Interviewer: Which surface of the target does the binder cover?

Designer: The target is an O-methyltransferase, possibly just one domain of it. The binder, a 94-residue minibinder, lies mainly across helices near the start of the target chain and the loop between them, an area mixing acidic and hydrophobic side chains. All structures and outcomes here are computed, not measured.

Interviewer: The target sequence is: MRADKNLTWVYTEEQAFEDEVLTLARLRGTELGATPVSSGTGAALRMLAAASRAKAVAEVGTGVGVSGLWLLSGMGSDGVLTTIDLEAELHRQARRMFMNAGYQASRFRMINGRASDVMPRMAANSYDMVVLDCGPSESANLVNMALRMLRVGGILAITRALWNDNVADPARRDPQTVIMRQLGRELIAHEQLLTNILPVGDGLLVSVKLS

The starting binder is: SELDELKKRIEEKFKELKKLLKEFSSSSDDDDDDKFSIVPIAYKVAATFIDFFEDNDDDGDDDDDEEYEKLVRKFKEQIIVMNNLIRILRRRMK

Folding the sequences together gives this model.
Amino acid sequence: MRADKNLTWVYTEEQAFEDEVLTLARLRGTELGATPVSSGTGAALRMLAAASRAKAVAEVGTGVGVSGLWLLSGMGSDGVLTTIDLEAELHRQARRMFMNAGYQASRFRMINGRASDVMPRMAANSYDMVVLDCGPSESANLVNMALRMLRVGGILAITRALWNDNVADPARRDPQTVIMRQLGRELIAHEQLLTNILPVGDGLLVSVKLS
Amino acid sequence: SELDELKKRIEEKFKELKKLLKEFSSSSDDDDDDKFSIVPIAYKVAATFIDFFEDNDDDGDDDDDEEYEKLVRKFKEQIIVMNNLIRILRRRMK
Repeated sequence: MRADKNLTWVYTEEQAFEDEVLTLARLRGTELGATPVSSGTGAALRMLAAASRAKAVAEVGTGVGVSGLWLLSGMGSDGVLTTIDLEAELHRQARRMFMNAGYQASRFRMINGRASDVMPRMAANSYDMVVLDCGPSESANLVNMALRMLRVGGILAITRALWNDNVADPARRDPQTVIMRQLGRELIAHEQLLTNILPVGDGLLVSVKLS
Repeated sequence: SELDELKKRIEEKFKELKKLLKEFSSSSDDDDDDKFSIVPIAYKVAATFIDFFEDNDDDGDDDDDEEYEKLVRKFKEQIIVMNNLIRILRRRMK
């Protein structure tokens, strides 16, 4: 008798409790057409921020603030989240959610702009963690800039790394699936990274920069 | 089927959510604040579930695997939302 993988997924996601502010942000994001990370992915991001004692975290794909709230909750009071999104309305919602959760404005920096324009100007070797929450095509486009921003020992996280479970099925050949599959292969083979794909949420690819 | 098991779980969570909302109304705590309160949002989720169930009741088992997989994901996501609302409401009632 084999365990039902859908029920296992639900079980592990349920362990990641979201308080009222996170729940409101998630529901608001769905209403606005954003696609927030799952609660399990958020909890994993929080754990990575806490374990690395992250003080400088950058995020691409602010959305309505779900992943930002999780990241902020894993960082110490001197930690700063820089979060980048093209959509000004989403930034307004995310800022409201950060303030409602009790974070002072000094804890977050919101950049409204195209990540490919913003990231080349951000400091090299300076971030403890960079999160790409922006889908396969943008993640592939931004990954080398994210790696440049990371200090040695820093963490790259890419959400949706399994892309609705399509990445693992070689018969799925739509462009987004192919891009994400190839990106994962490249990062796992990369000699300067330690990379693993965690089967949490819709997959979380995590790389540690070795050099 | 996978979808039948998820439907069963959703129905269980929906019943529990309805019970909590009814009890919360009876206890009538006016702490509030309305526009950003979780209680009106919980009622909205419950109402959306009724519409979701009516729209997806019949032929998720058709010959389109991608539509089936999309429906399974929607059900899983709905379970998580309902669980979280149930936990928030239980905490507020105690």

What does the binder mutation V72H, in helix 3, do?

Designer: It ranks worse. Valine only grazes target N6, and histidine hydrogen-bonds to it. But binder E69 loses its salt bridge to target R172, and binder L6 and I79 lose contacts, which may outweigh the new bond.

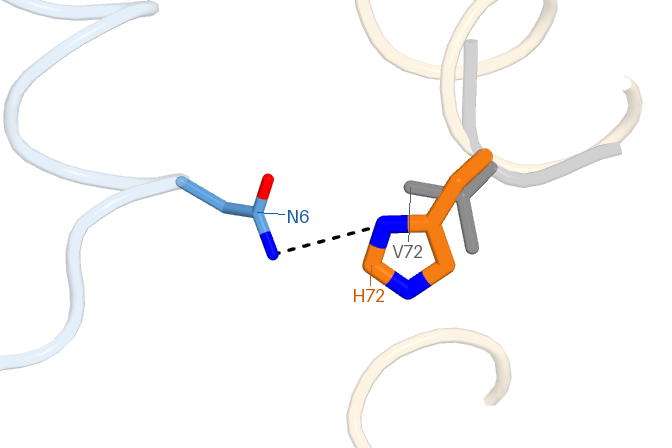
V72H beside target N6, with the old side chain gray, the new one orange and the target blue. The close-ups each come from a single predicted structure, whose polar contacts are dashed; only those that persist from model to model count as bonds in the text.

Interviewer: And L6M/S37R, in helix 1 and a loop?

Designer: That pair ranks worse. Methionine gives up leucine's contact with target N6, while position 37 has no lasting partner either way. The lost contact is a plausible cause, but neither mutation is tested alone.

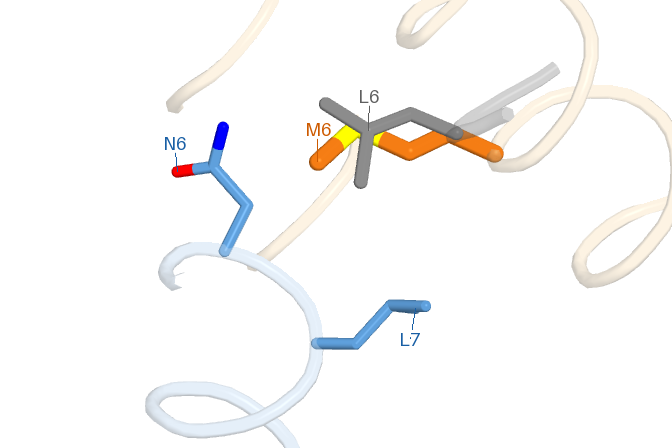
L6M with target N6 and L7.

Interviewer: What about I80K/V81Q, in helix 3?

Designer: The modelled interface deteriorates sharply, and the binder can no longer be placed reliably. I80 originally rests against target V10, E13 and E14, while V81 brushes target L27. Turning both hydrophobic residues polar may disrupt the middle of the interface or the binder's fold.

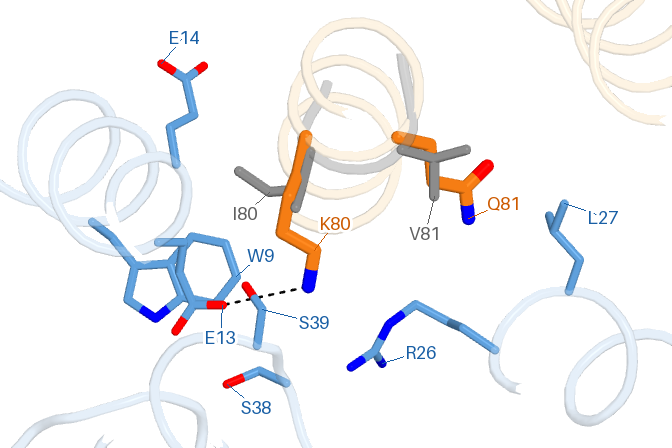
I80K/V81Q with target residues including W9, E13, E14 and L27.

Interviewer: How does R92V fare, near the binder's end?

Designer: It ranks about level. The salt bridge to target E20 disappears, as does binder V45's contact with target L27, so that bridge seems dispensable.

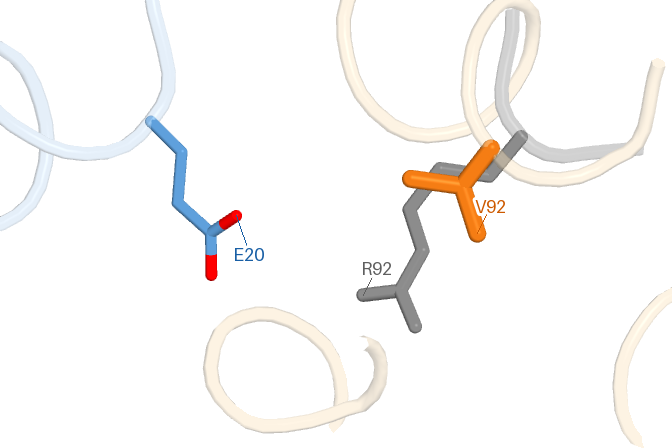
R92V with target E20.

Interviewer: What follows from N84P/L85A, in helix 3?

Designer: The variant ranks far worse, with no trustworthy placement. N84 normally lies against target E18 and hydrogen-bonds to its backbone, and L85 skims target T23. Proline cannot donate that bond and tends to break helices, so it is the likelier culprit, though alanine could contribute.

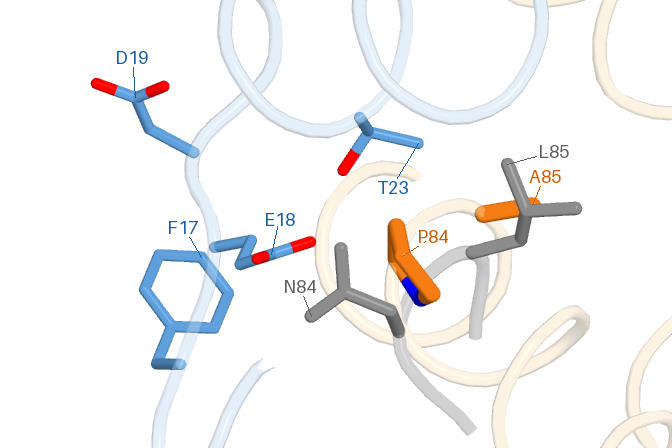
N84P/L85A laid onto the earlier design's pose, with target F17, E18, D19 and T23.

Interviewer: And I88L, a turn further along?

Designer: The modelled interface improves, making this the best design so far. Leucine keeps isoleucine's contacts with target F17, D19 and E20 and also reaches T23. Branching farther from the backbone probably lets it fit this patch more fully. Binder E2 loses its hydrogen bond to target N6, but I88L carries forward.

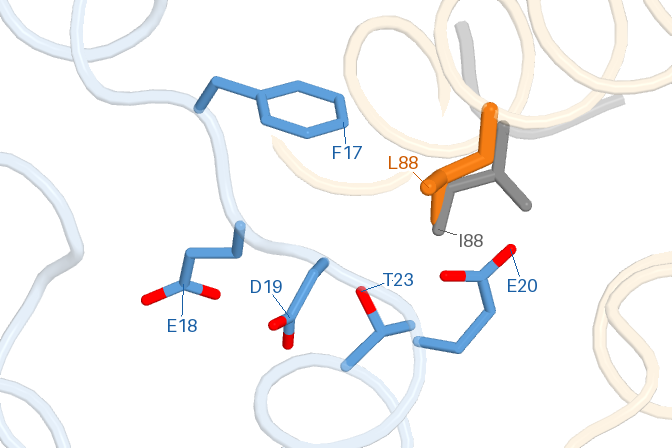
I88L with target F17, E18, D19, E20 and T23.

Interviewer: What does K15F do in helix 1?

Designer: The ranking holds steady, and the mutation is not kept. Neither side chain engages the target consistently, so the aromatic ring adds no contact, although binder E2 regains its bond to target N6.

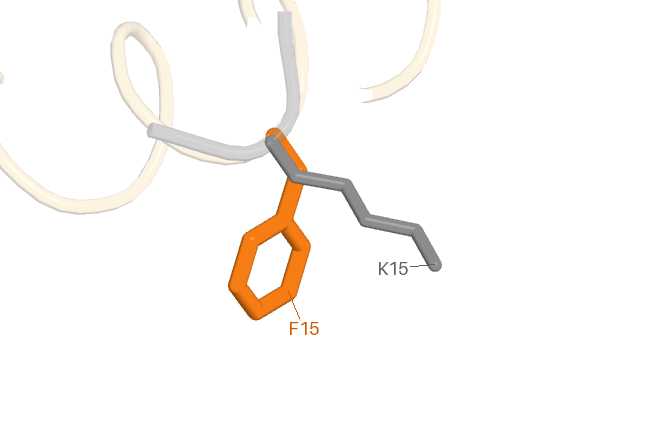
K15F, with no target residue close enough to draw.

Interviewer: What happens to V72H with L88 in place?

Designer: It ranks far worse than the best design so far. Histidine both presses against target N6 and hydrogen-bonds to it, and binder E2 and R9 gain contacts. Yet the bridge from binder E69 to target R172 goes again, suggesting that the ring shifts this end of the helix.

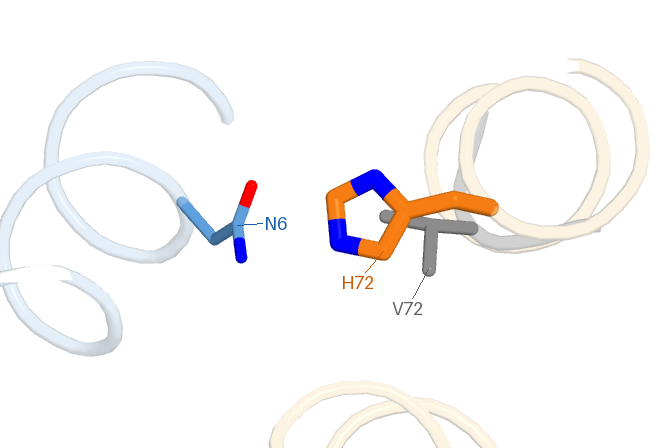
V72H with target N6.

Interviewer: And K35S, in a loop?

Designer: There is no real change. Neither lysine nor serine holds on to the target, and binder N83 loses its packing against target E14 at no apparent cost. Lysine stays.

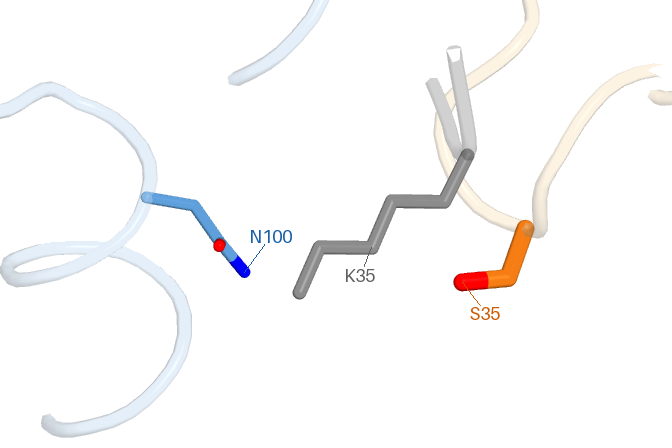
K35S with target N100.

Interviewer: How about I41E/I80V, in helices 2 and 3?

Designer: This ranks better, and both mutations join I88L in the best design so far. Glutamate keeps isoleucine's contact with target L24 and adds L27, presumably through its carbon stem, despite approaching the like-charged target E31. The smaller valine retains target V10 and E13 but releases E14. Binder I38 also gains target T23, so the helices may settle more closely, but neither mutation can take the credit alone.

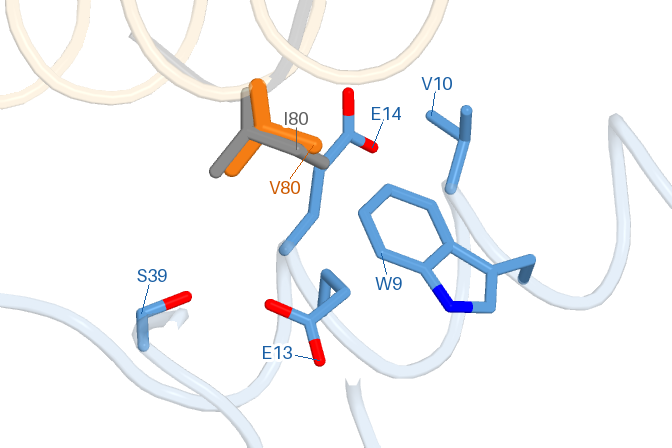
I80V with target W9, V10, E13, E14 and S39.

Interviewer: And V72H on this background?

Designer: It ranks worse. The hydrogen bond to target N6 forms, and binder E69 once more loses target R172. Binder E66 and E69 now sit near target D174 and D165, respectively, where repulsion may add to the cost.

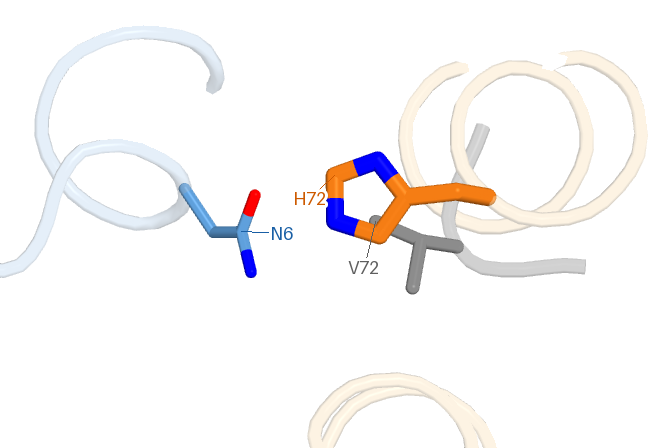
V72H with target N6.

Interviewer: What comes of I79R, in helix 3?

Designer: The modelled interface deteriorates. Isoleucine has only glancing contact with target V10 and E14, whereas arginine leans on V10 and forms a salt bridge with E14. Binder L6 loses target N6, but the contacts do not clearly explain the decline.

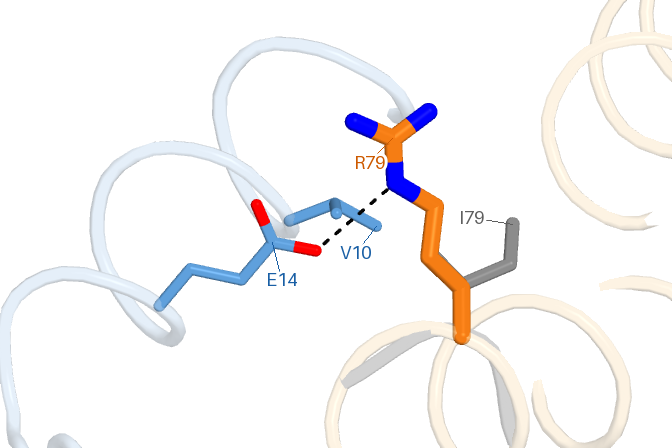
I79R with target V10 and E14.

Interviewer: And L6N/K76L, in helices 1 and 3?

Designer: Together they rank far worse. The new asparagine loses leucine's contact with target N6. L76 still lies against target N6, W9 and V10, but lacks lysine's hydrogen bond to N6. Binder R73 moves from target N164 to W9 and D165, and binder E69 loses target R172. That rearrangement may be the cost, and either mutation could cause it.

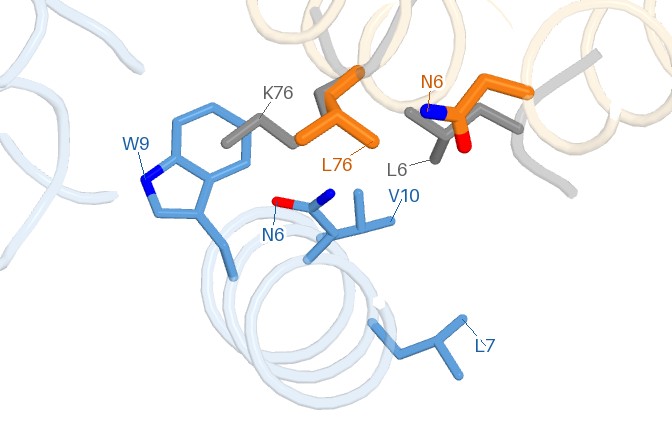
L6N/K76L with target N6, L7, W9 and V10.

Interviewer: What about D57Q/E66D, in a loop and helix 3?

Designer: The ranking is essentially unchanged, so neither is kept. Position 57 has no regular target partner. Aspartate at 66 turns a marginal contact with target R172 into a salt bridge, perhaps a redundant one, since binder E69 already pairs with that arginine.

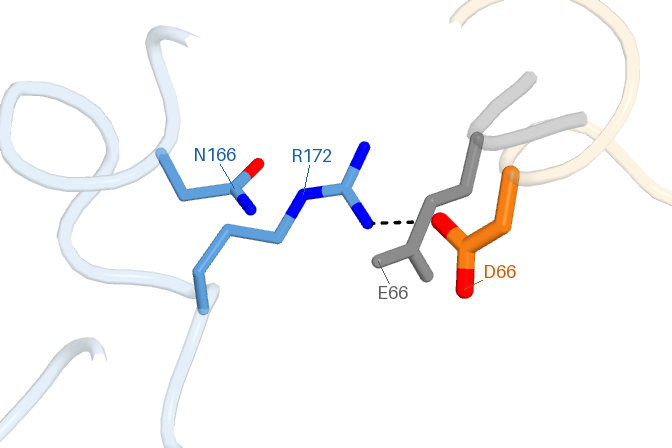
E66D with target N166 and R172.

Interviewer: And D57Q alone?

Designer: It too ranks level. Neither aspartate nor glutamine engages the target, so D57Q is unlikely to be masking a benefit from E66D.

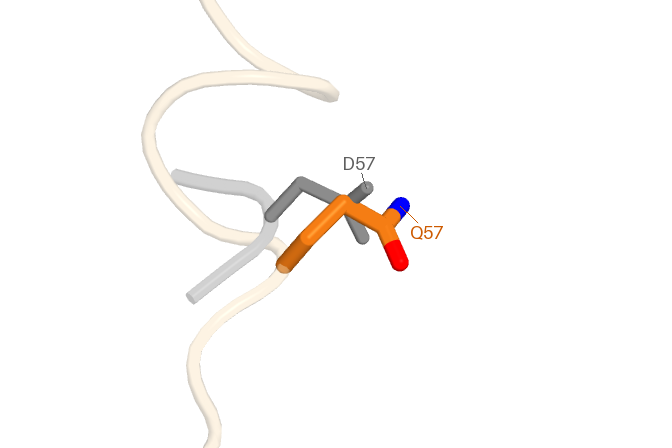
D57Q, with no target residue near enough to show.

Interviewer: How does R73E/E77D fare in helix 3?

Designer: It ranks worse. Arginine lies against target N164 and hydrogen-bonds to it, backbone included. Glutamate gives all that up and approaches the negative target D165, while binder E69 loses target R172. Position 77 only brushes target W9 either way, so the charge reversal is the more probable cause.

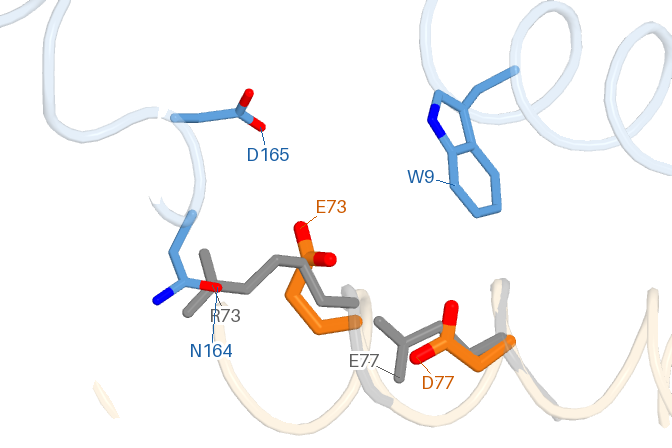
R73E/E77D with target W9, N164 and D165.

Interviewer: And I50L/E66D, in helices 2 and 3?

Designer: The pair makes little difference and is left out. Position 50 makes no lasting target contact. Binder D66 gains a bridge to target R172 as binder E69 loses its own, suggesting that one acid can stand in for the other.

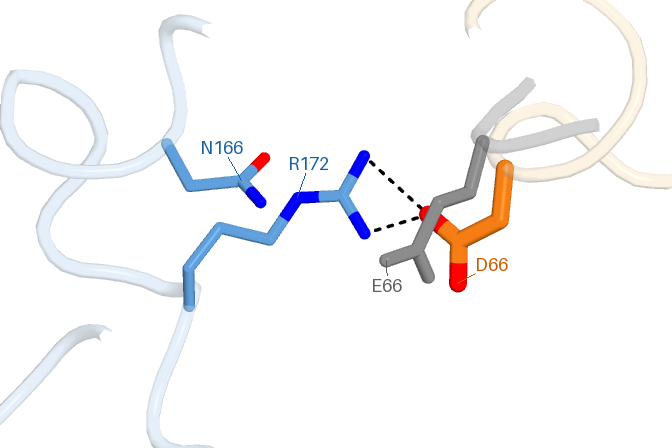
E66D with target N166 and R172.

Interviewer: What does K76E/R92K do in helix 3?

Designer: The modelled interface deteriorates badly. K92 preserves the bridge to target E20. E76 still touches target N6, W9 and V10, but the hydrogen bond to N6 is gone. Binder R73 loses its bond to target N164 and pairs with D165, and binder E69 loses target R172. Since position 92 tolerates even valine, and the K76L variant shows similar shifts, losing K76 is the likelier explanation.

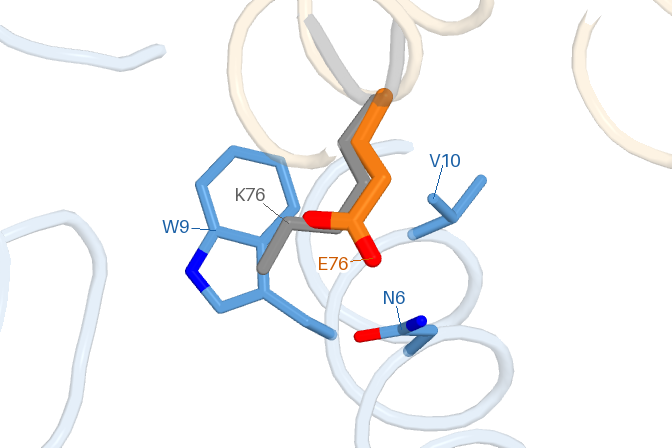
K76E with target N6, W9 and V10.

Interviewer: Which design is best overall?

Designer: The one carrying I41E/I80V/I88L, which ranks far better than the start and has a confidently predicted interface: SELDELKKRIEEKFKELKKLLKEFSSSSDDDDDDKFSIVPEAYKVAATFIDFFEDNDDDGDDDDDEEYEKLVRKFKEQIVVMNNLIRLLRRRMK

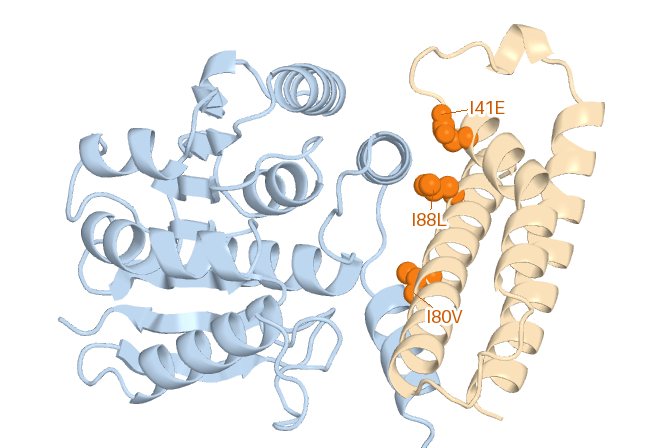
The final complex, with the target pale blue, the binder pale orange and the changed side chains as orange spheres.

Interviewer: So what does this target want from a binder?

Designer: The predictions favor helix 3 as the main contact, with well-fitted hydrophobic side chains: leucine at 88 against target F17, D19, E20 and T23, and a compact one at 80 against target V10 and E13. Helix 2 covers target L24 and L27, where valine at 80 is accompanied by glutamate at 41, a combination tested only together.

They also favor keeping the binder's polar anchors: K76 for target N6, R73 for target N164, N84 for the backbone of target E18, and an acid within reach of target R172. Binder positions 15, 35, 50, 57 and 92 tolerate the substitutions tried.

The things to avoid are histidine at 72, arginine at 79 and, judging from paired mutations, acids at 73 or 76, proline at 84, polar residues at both 80 and 81, and replacing binder L6. An extra hydrogen bond or salt bridge does not by itself improve predicted binding here, especially when existing contacts give way.